Biochemist: The target is a TetR-like C-terminal domain-containing protein from Actinomycetes: MALPDTGDLESDLRAVLRGTVAALTEPATDRLQRAITAEIQTDLVVADELVYRLLRPQLDATAARITAGVQAGQAGESVNPQLAAELLFGPVFHRWLLRTGPLDDEFADGVLAMVLAGLRPR
The starting design is a 66-residue minibinder: MKDIIDFFVYFVYNFIKDDPDEVLKMSSNLFRLLVEFVENNEDKLSDEAKEELKEIIKELKEKRKK

Co-folded model of the target and the binder:
Amino acid sequence: MALPDTGDLESDLRAVLRGTVAALTEPATDRLQRAITAEIQTDLVVADELVYRLLRPQLDATAARITAGVQAGQAGESVNPQLAAELLFGPVFHRWLLRTGPLDDEFADGVLAMVLAGLRPR
Amino acid sequence: MKDIIDFFVYFVYNFIKDDPDEVLKMSSNLFRLLVEFVENNEDKLSDEAKEELKEIIKELKEKRKK
């Protein structure tokens, strides 16, 4: 699946990150995602397929959107798109997983602002 | 456009449709939650996908009883 490409990298990444927060705060999605996470930690036979089918597609779609941003001059040529995508989702996942604070749009926007500083063209 | 839950419903549907043998390897808790998630979000699927999914889930539930 591909993320929308509106031509505005910041807007596109904000949408996916805020959407992820909304999904993880929706009770049924939250319960399912926690069960997936637990199974990945304890069942190596199933873990690879769970990651491939249920987790990797969003990460890869976000990395692809960042790659397109680099190609369009919206992000620096030295940007590592896979790492950038992981940096976007990592803090959201950490806060969600360990319940270290409110998971909301304010947090998502703060994460995005920090990551965008690292993406700017030189 | 579509929210993240819409994409996730599609990922789960495709997993069940394309790789039911891997779905059978899941723990009972994960399988139950996966089925509940899809059933709670069936309005995000086409009528054809909903009917196909119901048949596959029925078969999976029968296989897990054995």
């Amino acid at each position: 699946m591909a993320l929308p490409d509106t031509g505005d990298l910041e807007s596109d990444l904000r949408a996916v990150l805020r959407g992820t927060v909304a999904a993880l705060t929706e009770p049924a999605t939250d319960r399912l995602q926690r069960a997936i996470t637990a199974e990945i930690q304890t069942d190596l036979v199933v873990a690879d397929e769970l990651v491939y089918r249920l987790l990797r597609p969003q990460l890869d779609a976000t990395a692809a959107r960042i790659t397109a941003g680099v190609q369009a001059g919206q992000a620096g040529e030295s940007v590592n798109p896979q790492l950038a995508a992981e940096l976007l989702f990592g803090p959201v996942f950490h806060r969600w997983l360990l319940r270290t604070g409110p998971l909301d749009d304010e947090f998502a926007d703060g994460v995005l602002a920090m990551v965008l500083a690292g993406l700017r063209p030189r | 456009m579509k929210d993240i839950i819409d994409f996730f419903v599609y990922f789960v549907y495709n997993f069940i449709k394309d790789d039911p043998d891997e779905v059978l390897k899941m723990s009972s808790n994960l399988f139950r939650l996966l089925v509940e998630f899809v059933e709670n979000n069936e309005d995000k699927l086409s009528d054809e996908a909903k009917e196909e999914l119901k048949e596959i889930i029925k078969e999976l539930k029968e296989k897990r009883k054995k």
How does it sit?

Structural biologist: All structures and binding outcomes here are computed, not measured. The binder's first helix lays Ile4, Ile5, Phe8 and Phe15 across target residues including Val16, Ala23, Leu32 and Leu54, while its Asp18 pairs with target Arg53. Its third helix covers target Leu32 and Ile36, and its loop residue Ser27 hydrogen-bonds to target Glu39. This design is our first reference.

Biochemist: Substitutions are always in the binder. Does Glu22 to Lys, with Leu34 to Ile, make it a weaker binder?

Structural biologist: Yes, it is predicted to be far weaker. Lys22, in the second helix, gains a salt bridge to target Glu49, but Ile34, in the third, only grazes target Leu32, which leucine rested against. Contacts along the first helix also rearrange. The new charge pair evidently isn't enough, though neither substitution can be blamed alone.

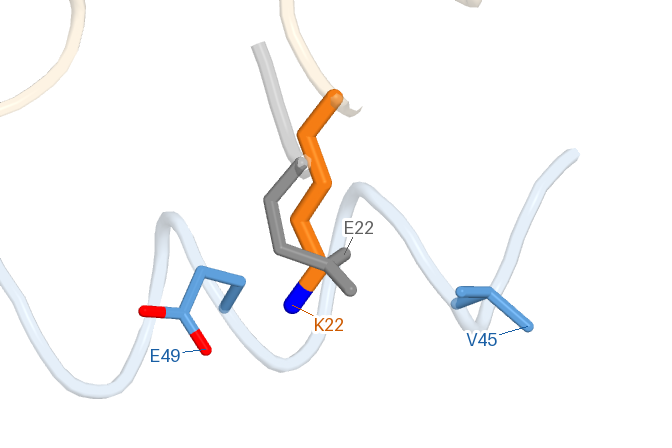
Binder Glu22 to Lys, with the old side chain gray, the new one orange, and target Val45 and Glu49 blue. In every panel, a dashed line is a polar contact in that particular model; the text counts only contacts that most of the models share.

Biochemist: Is the Leu33 to Ser version a better binder than the reference?

Structural biologist: No, a much poorer one in the prediction. Leu33, in the third helix, leans on target Arg31, whereas serine meets target Leu32. Farther off, binder Phe11 leaves target Pro57 and binder Phe15 leaves target Arg53, so the cost may lie in that wider rearrangement.

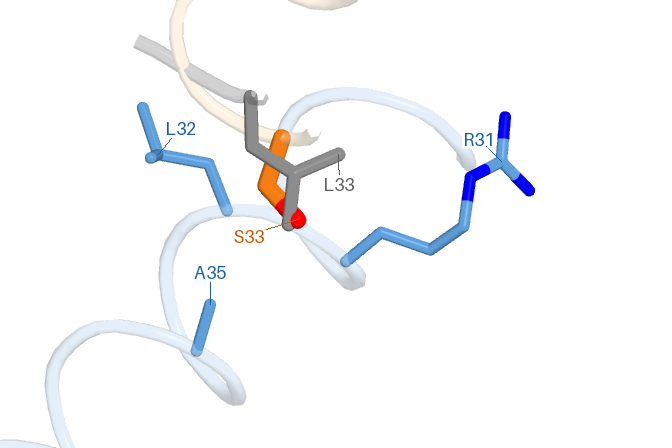
Binder Leu33 to Ser, with target Arg31, Leu32 and Ala35.

Biochemist: Take Met1 to Gln, Val12 to Glu, Asn14 to His and Asp19 to Ile together. Stronger or weaker?

Structural biologist: Far weaker, as modelled, with no reliable placement on the target. Binder Val12 had brushed target Leu54, and binder Asn14 target Arg53; Asp19 lay near target Glu49, and the binder's Met1 had no steady partner. A charge beside Leu54 could be costly, but that is a guess.

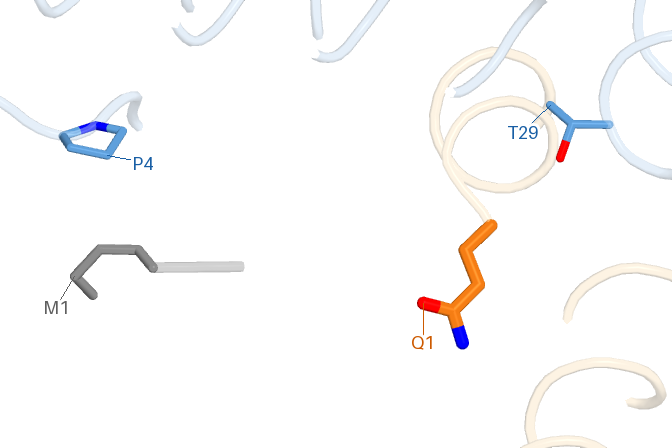
Binder Met1 to Gln, with the variant laid onto the earlier pose, and target Pro4 and Thr29.

Biochemist: Relative to the reference, would Ile5 to Leu with Leu33 to Met raise or lower binding?

Structural biologist: Lower it sharply, the prediction says. Met33 keeps target Arg31 and adds Ala35. However, Leu5 gives up isoleucine's hold on target Ala23, and binder Ile4 loses target Val16 and Thr20. A loosened start to the first helix may outweigh the gain.

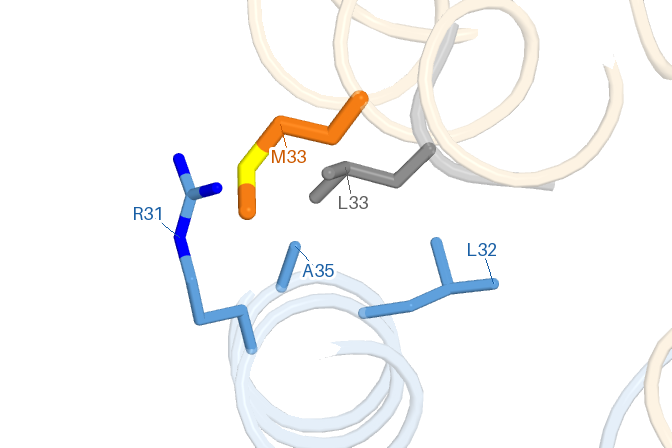
Binder Leu33 to Met, with target Arg31, Leu32 and Ala35.

Biochemist: Does Phe11 to Asn weaken binding?

Structural biologist: No, it is predicted to strengthen it. Asparagine keeps this first-helix position against target Pro57. Binder Phe7 now reaches target Pro57 and Gln58, and binder Asp19 gains a salt bridge to target Arg53. Removing a bulky ring plausibly lets its neighbours settle closer. This becomes the reference.

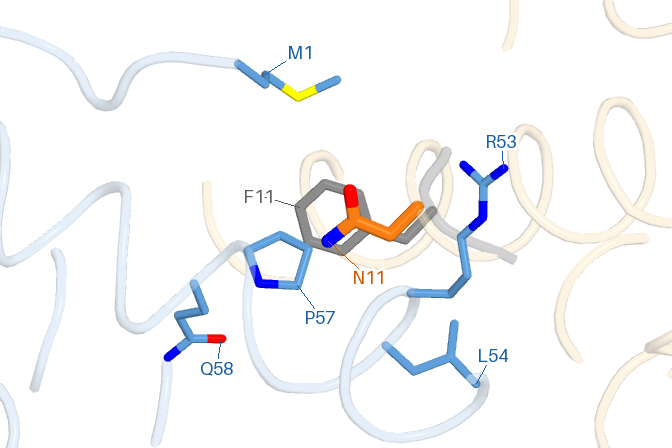
Binder Phe11 to Asn, with target Arg53, Leu54, Pro57 and Gln58.

Biochemist: Is a version with Asp3 to Ile, Ile5 to Phe, Asp19 to Trp and Ser27 to Lys a better binder?

Structural biologist: No, it is computed to be far poorer. Ile3 skims the target's N-terminus, Phe5 retains target Ala23, and Lys27 forms salt bridges with target Glu39 and Asp43. But serine's hydrogen bonds to Glu39 vanish, and Trp19 trades the Arg53 salt bridge for contact with target Val46. The whole binder shifts, perhaps to accommodate the larger side chains.

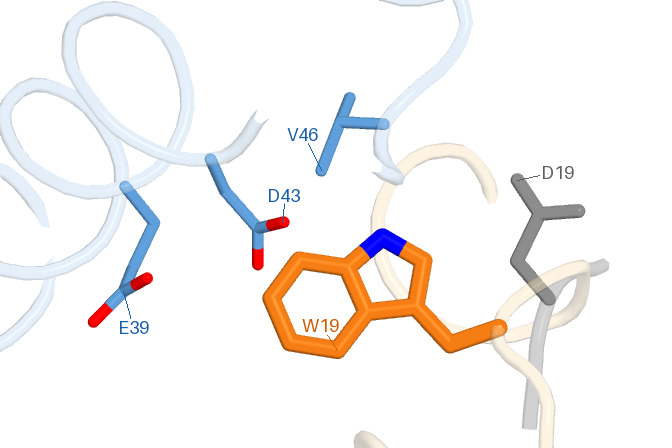
Binder Asp19 to Trp, with the old binder laid onto the new pose, and target Glu39, Asp43 and Val46.

Biochemist: Which describes Phe8 to Gln with Asp18 to Glu, stronger or weaker?

Structural biologist: Neither; predicted binding is about equivalent, so the reference stays. Glu18 preserves the salt bridge to target Arg53 and also lies against that residue. Gln8 loses the ring's contact with target Leu32 and Leu54. Either the ring is dispensable or the glutamate compensates.

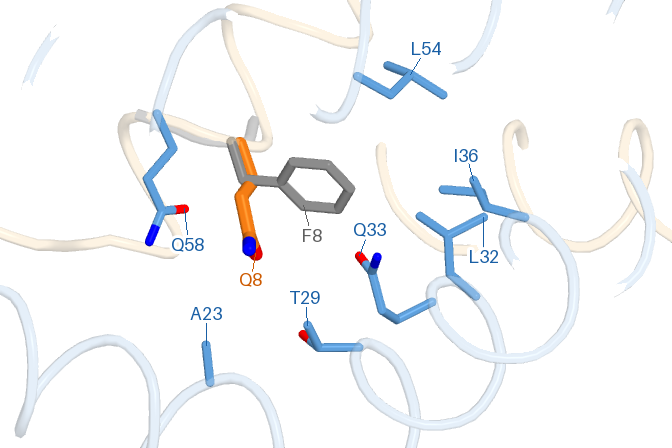
Binder Phe8 to Gln, with target residues including Thr29, Leu32, Leu54 and Gln58.

Biochemist: Would Ile4 to Val with Met26 to Leu raise or lower binding?

Structural biologist: Raise it, according to the prediction. Val4 keeps target Val16 and Gly19, exchanging Gln58 for Thr20. In the binder's loop, Leu26 nestles against target Val46 and Leu50, which methionine only grazed, and binder Phe8 gains target Thr29 and Ile36. A snugger nonpolar fit is the likely reason. Both substitutions enter the reference.

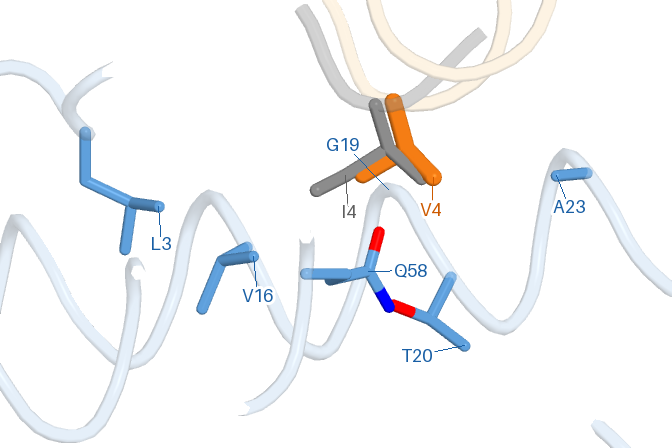
Binder Ile4 to Val, with target Val16, Gly19, Thr20 and Gln58.

Biochemist: Does Phe7 to His weaken binding?

Structural biologist: No, modelled binding is essentially unchanged. Histidine stays against target Met1 but loses Pro57 and Gln58, suggesting that the ring's reach to those residues isn't essential here. Phe7 stays.

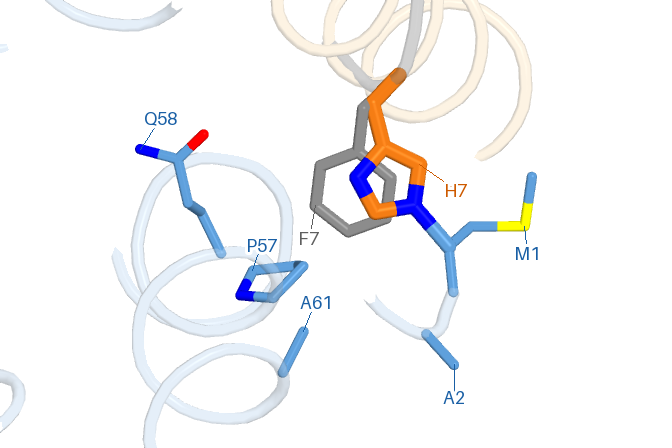
Binder Phe7 to His, with target Met1, Pro57 and Gln58.

Biochemist: Is the Ile5 to Met version a better binder?

Structural biologist: No, they are predicted to be on par. Methionine loses target Glu26 but still covers Ala23, a small nonpolar surface that seems to accept either side chain. The reference keeps Ile5.

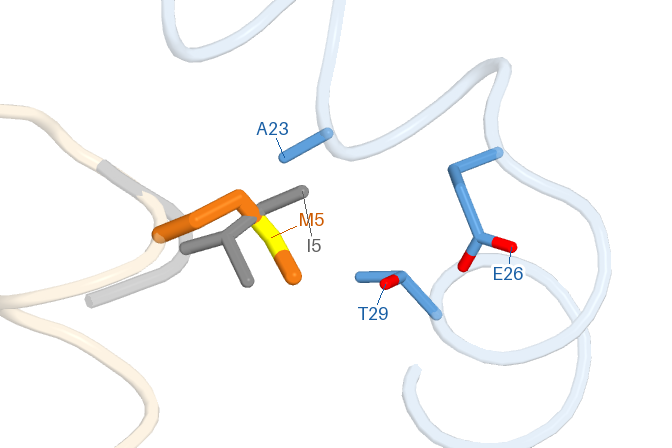
Binder Ile5 to Met, with target Ala23, Glu26 and Thr29.

Biochemist: Is the Leu34 to Tyr variant stronger or weaker than the reference?

Structural biologist: Much weaker, by prediction. Tyrosine touches target Leu32 just as leucine does, and little changes elsewhere, so the contacts don't explain the drop. A rigid ring with a hydroxyl may fit this nonpolar spot poorly.

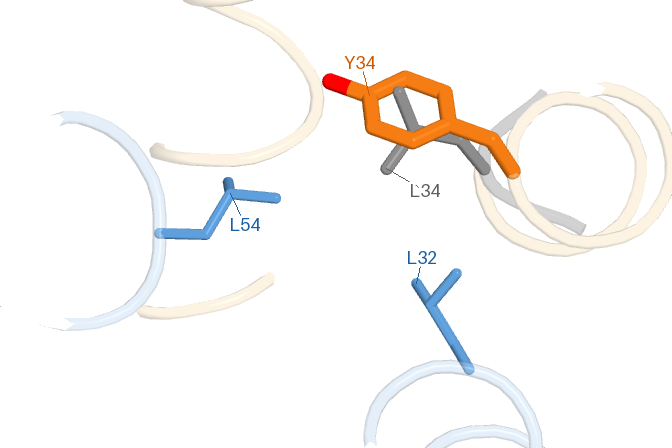
Binder Leu34 to Tyr, with target Leu32 and Leu54.

Biochemist: Would Lys2 to Asn, Asp3 to Pro, Glu22 to Ile and Leu34 to Met together raise or lower binding?

Structural biologist: They are expected to raise it. Asn2 hydrogen-bonds to the backbone of target Gly19 and Pro3 meets target Pro4, where neither predecessor had a steady contact. Ile22 removes a negative charge beside target Glu49 and adds contact with Val46. Met34 only skims target Leu32 and Leu54. The credit can't be divided, and all four join the reference.

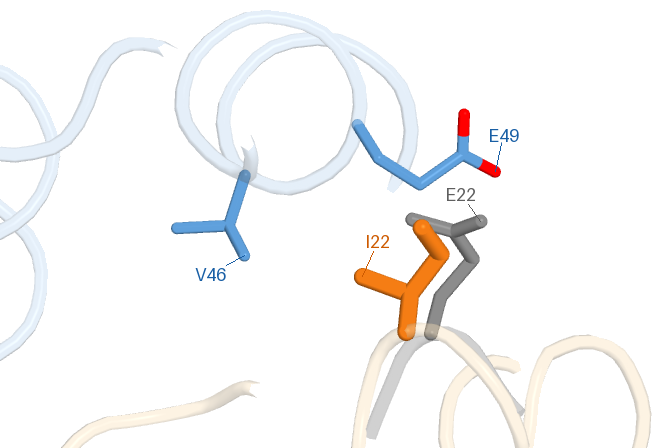
Binder Glu22 to Ile, with target Val46 and Glu49.

Biochemist: Do Val4 to Asn, Asp6 to Asn, Phe15 to Asp and Leu30 to Met together weaken binding?

Structural biologist: Yes, greatly in the prediction, which finds no dependable docking. In the reference, Val4 covers target Val16, Asp6 touches target Met1, Phe15 spans target Leu50, Arg53 and Leu54, and Leu30 sits among target Ala35, Ile36, Glu39 and Leu50. Putting polar groups at positions 4 and 15, against greasy surfaces, is the likeliest problem.

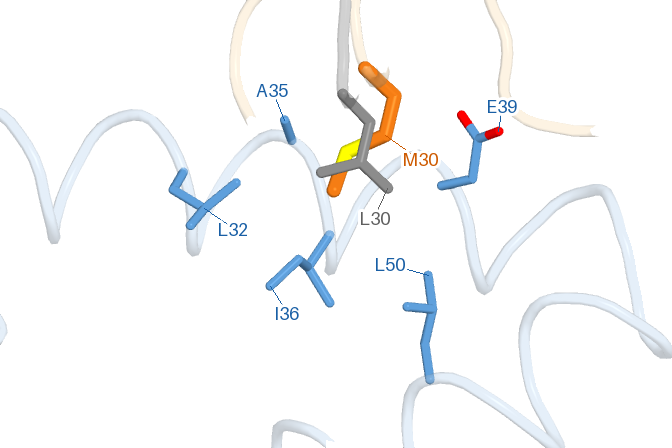
Binder Leu30 to Met, with target Ala35, Ile36, Glu39 and Leu50.

Biochemist: Is a version with Phe7 to Asn, Phe15 to Asn, Ile22 to Val and Asn29 to Leu a better binder?

Structural biologist: No, far poorer as computed. Asn7 retains only target Met1, Asn15 loses target Leu50 and hardly reaches Arg53 or Leu54, Val22 loses target Val46, and Leu29 finds no lasting partner. Since histidine at position 7 also kept only Met1 and was tolerated, I suspect the loss of Phe15 most.

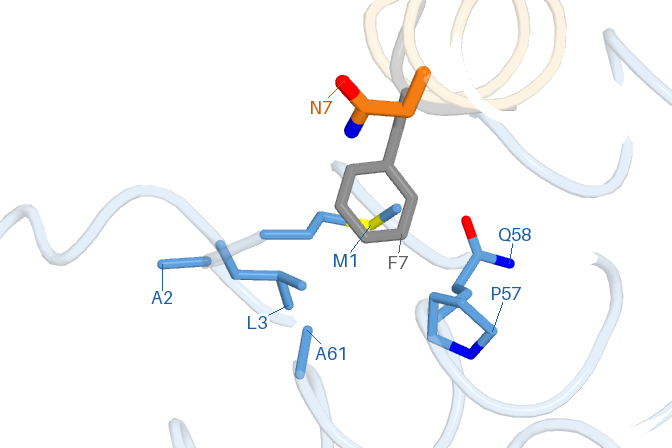
Binder Phe7 to Asn, with target Met1, Ala2, Leu3, Pro57 and Gln58.

Biochemist: Is the Ser27 to Ile variant stronger or weaker?

Structural biologist: Predicted binding is far weaker. The loop's backbone still hydrogen-bonds to target Glu39, but the side-chain bond is gone, leaving a hydrocarbon against the carboxylate. That hydroxyl probably matters, which also fits the trial containing Lys27.

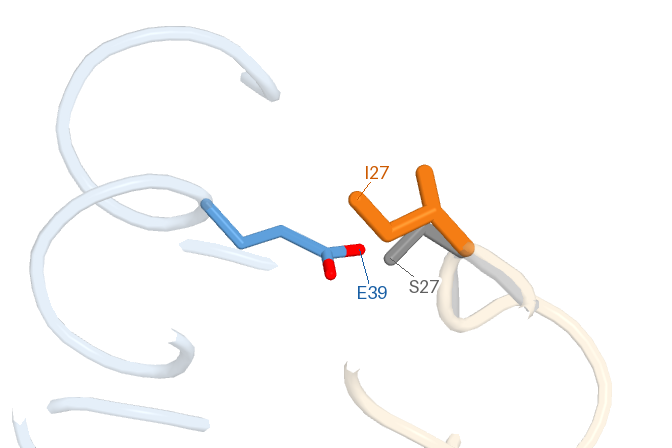
Binder Ser27 to Ile, with target Glu39.

Biochemist: On the current reference, would Leu33 to Ser raise or lower binding?

Structural biologist: Neither; modelled binding stays about level, so Leu33 remains. Serine again exchanges target Arg31 for Leu32. This time binder Glu36 forms a salt bridge with Arg31, binder Asn40 hydrogen-bonds to target Glu26, and binder Met34 closes on target Leu32. These may compensate, so a substitution's cost can depend on the rest of the design.

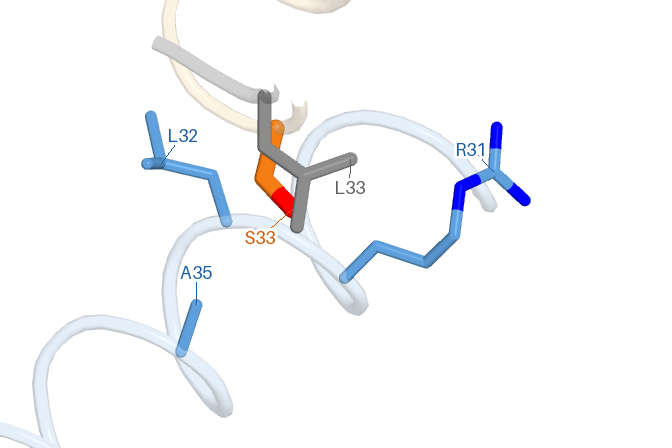
Binder Leu33 to Ser in the later reference, with target Arg31, Leu32 and Ala35.

Biochemist: Which design is best overall?

Structural biologist: The one carrying Asn2, Pro3, Val4, Asn11, Ile22, Leu26 and Met34. It is predicted to bind far better than the start, with a confidently modelled interface: MNPVIDFFVYNVYNFIKDDPDIVLKLSSNLFRLMVEFVENNEDKLSDEAKEELKEIIKELKEKRKK

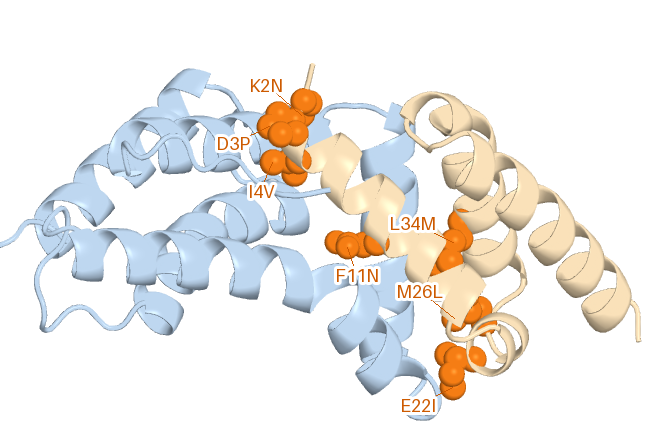
The whole final complex, with the target pale blue, the binder pale orange, and side chains that differ from the start as orange spheres.

Biochemist: So what does this target want from a binder?

Structural biologist: The predictions favor nonpolar side chains over its hydrophobic patches: binder Val4 on target Val16, Phe15 on target Leu50 and Leu54, Ile22 and Leu26 on target Val46, Leu30 on target Ile36, and Phe37 on target Leu32. Support for these comes from combined substitutions or contacts alone. Around them, the favored polar links run from binder Ser27 to target Glu39, from acidic positions 18 and 19 to target Arg53, and from binder Asn2 to the backbone of target Gly19.

Single substitutions give the clearest guidance for the binder: prefer asparagine to phenylalanine at 11, keep serine at 27, and avoid tyrosine at 34. Position 5 tolerates methionine and position 7 histidine, while position 33 depends on context. Be wary of polar replacements at 4 and 15, and of counting on a new salt bridge, since both variants that introduced a lysine gained charge pairing yet were predicted to bind far worse.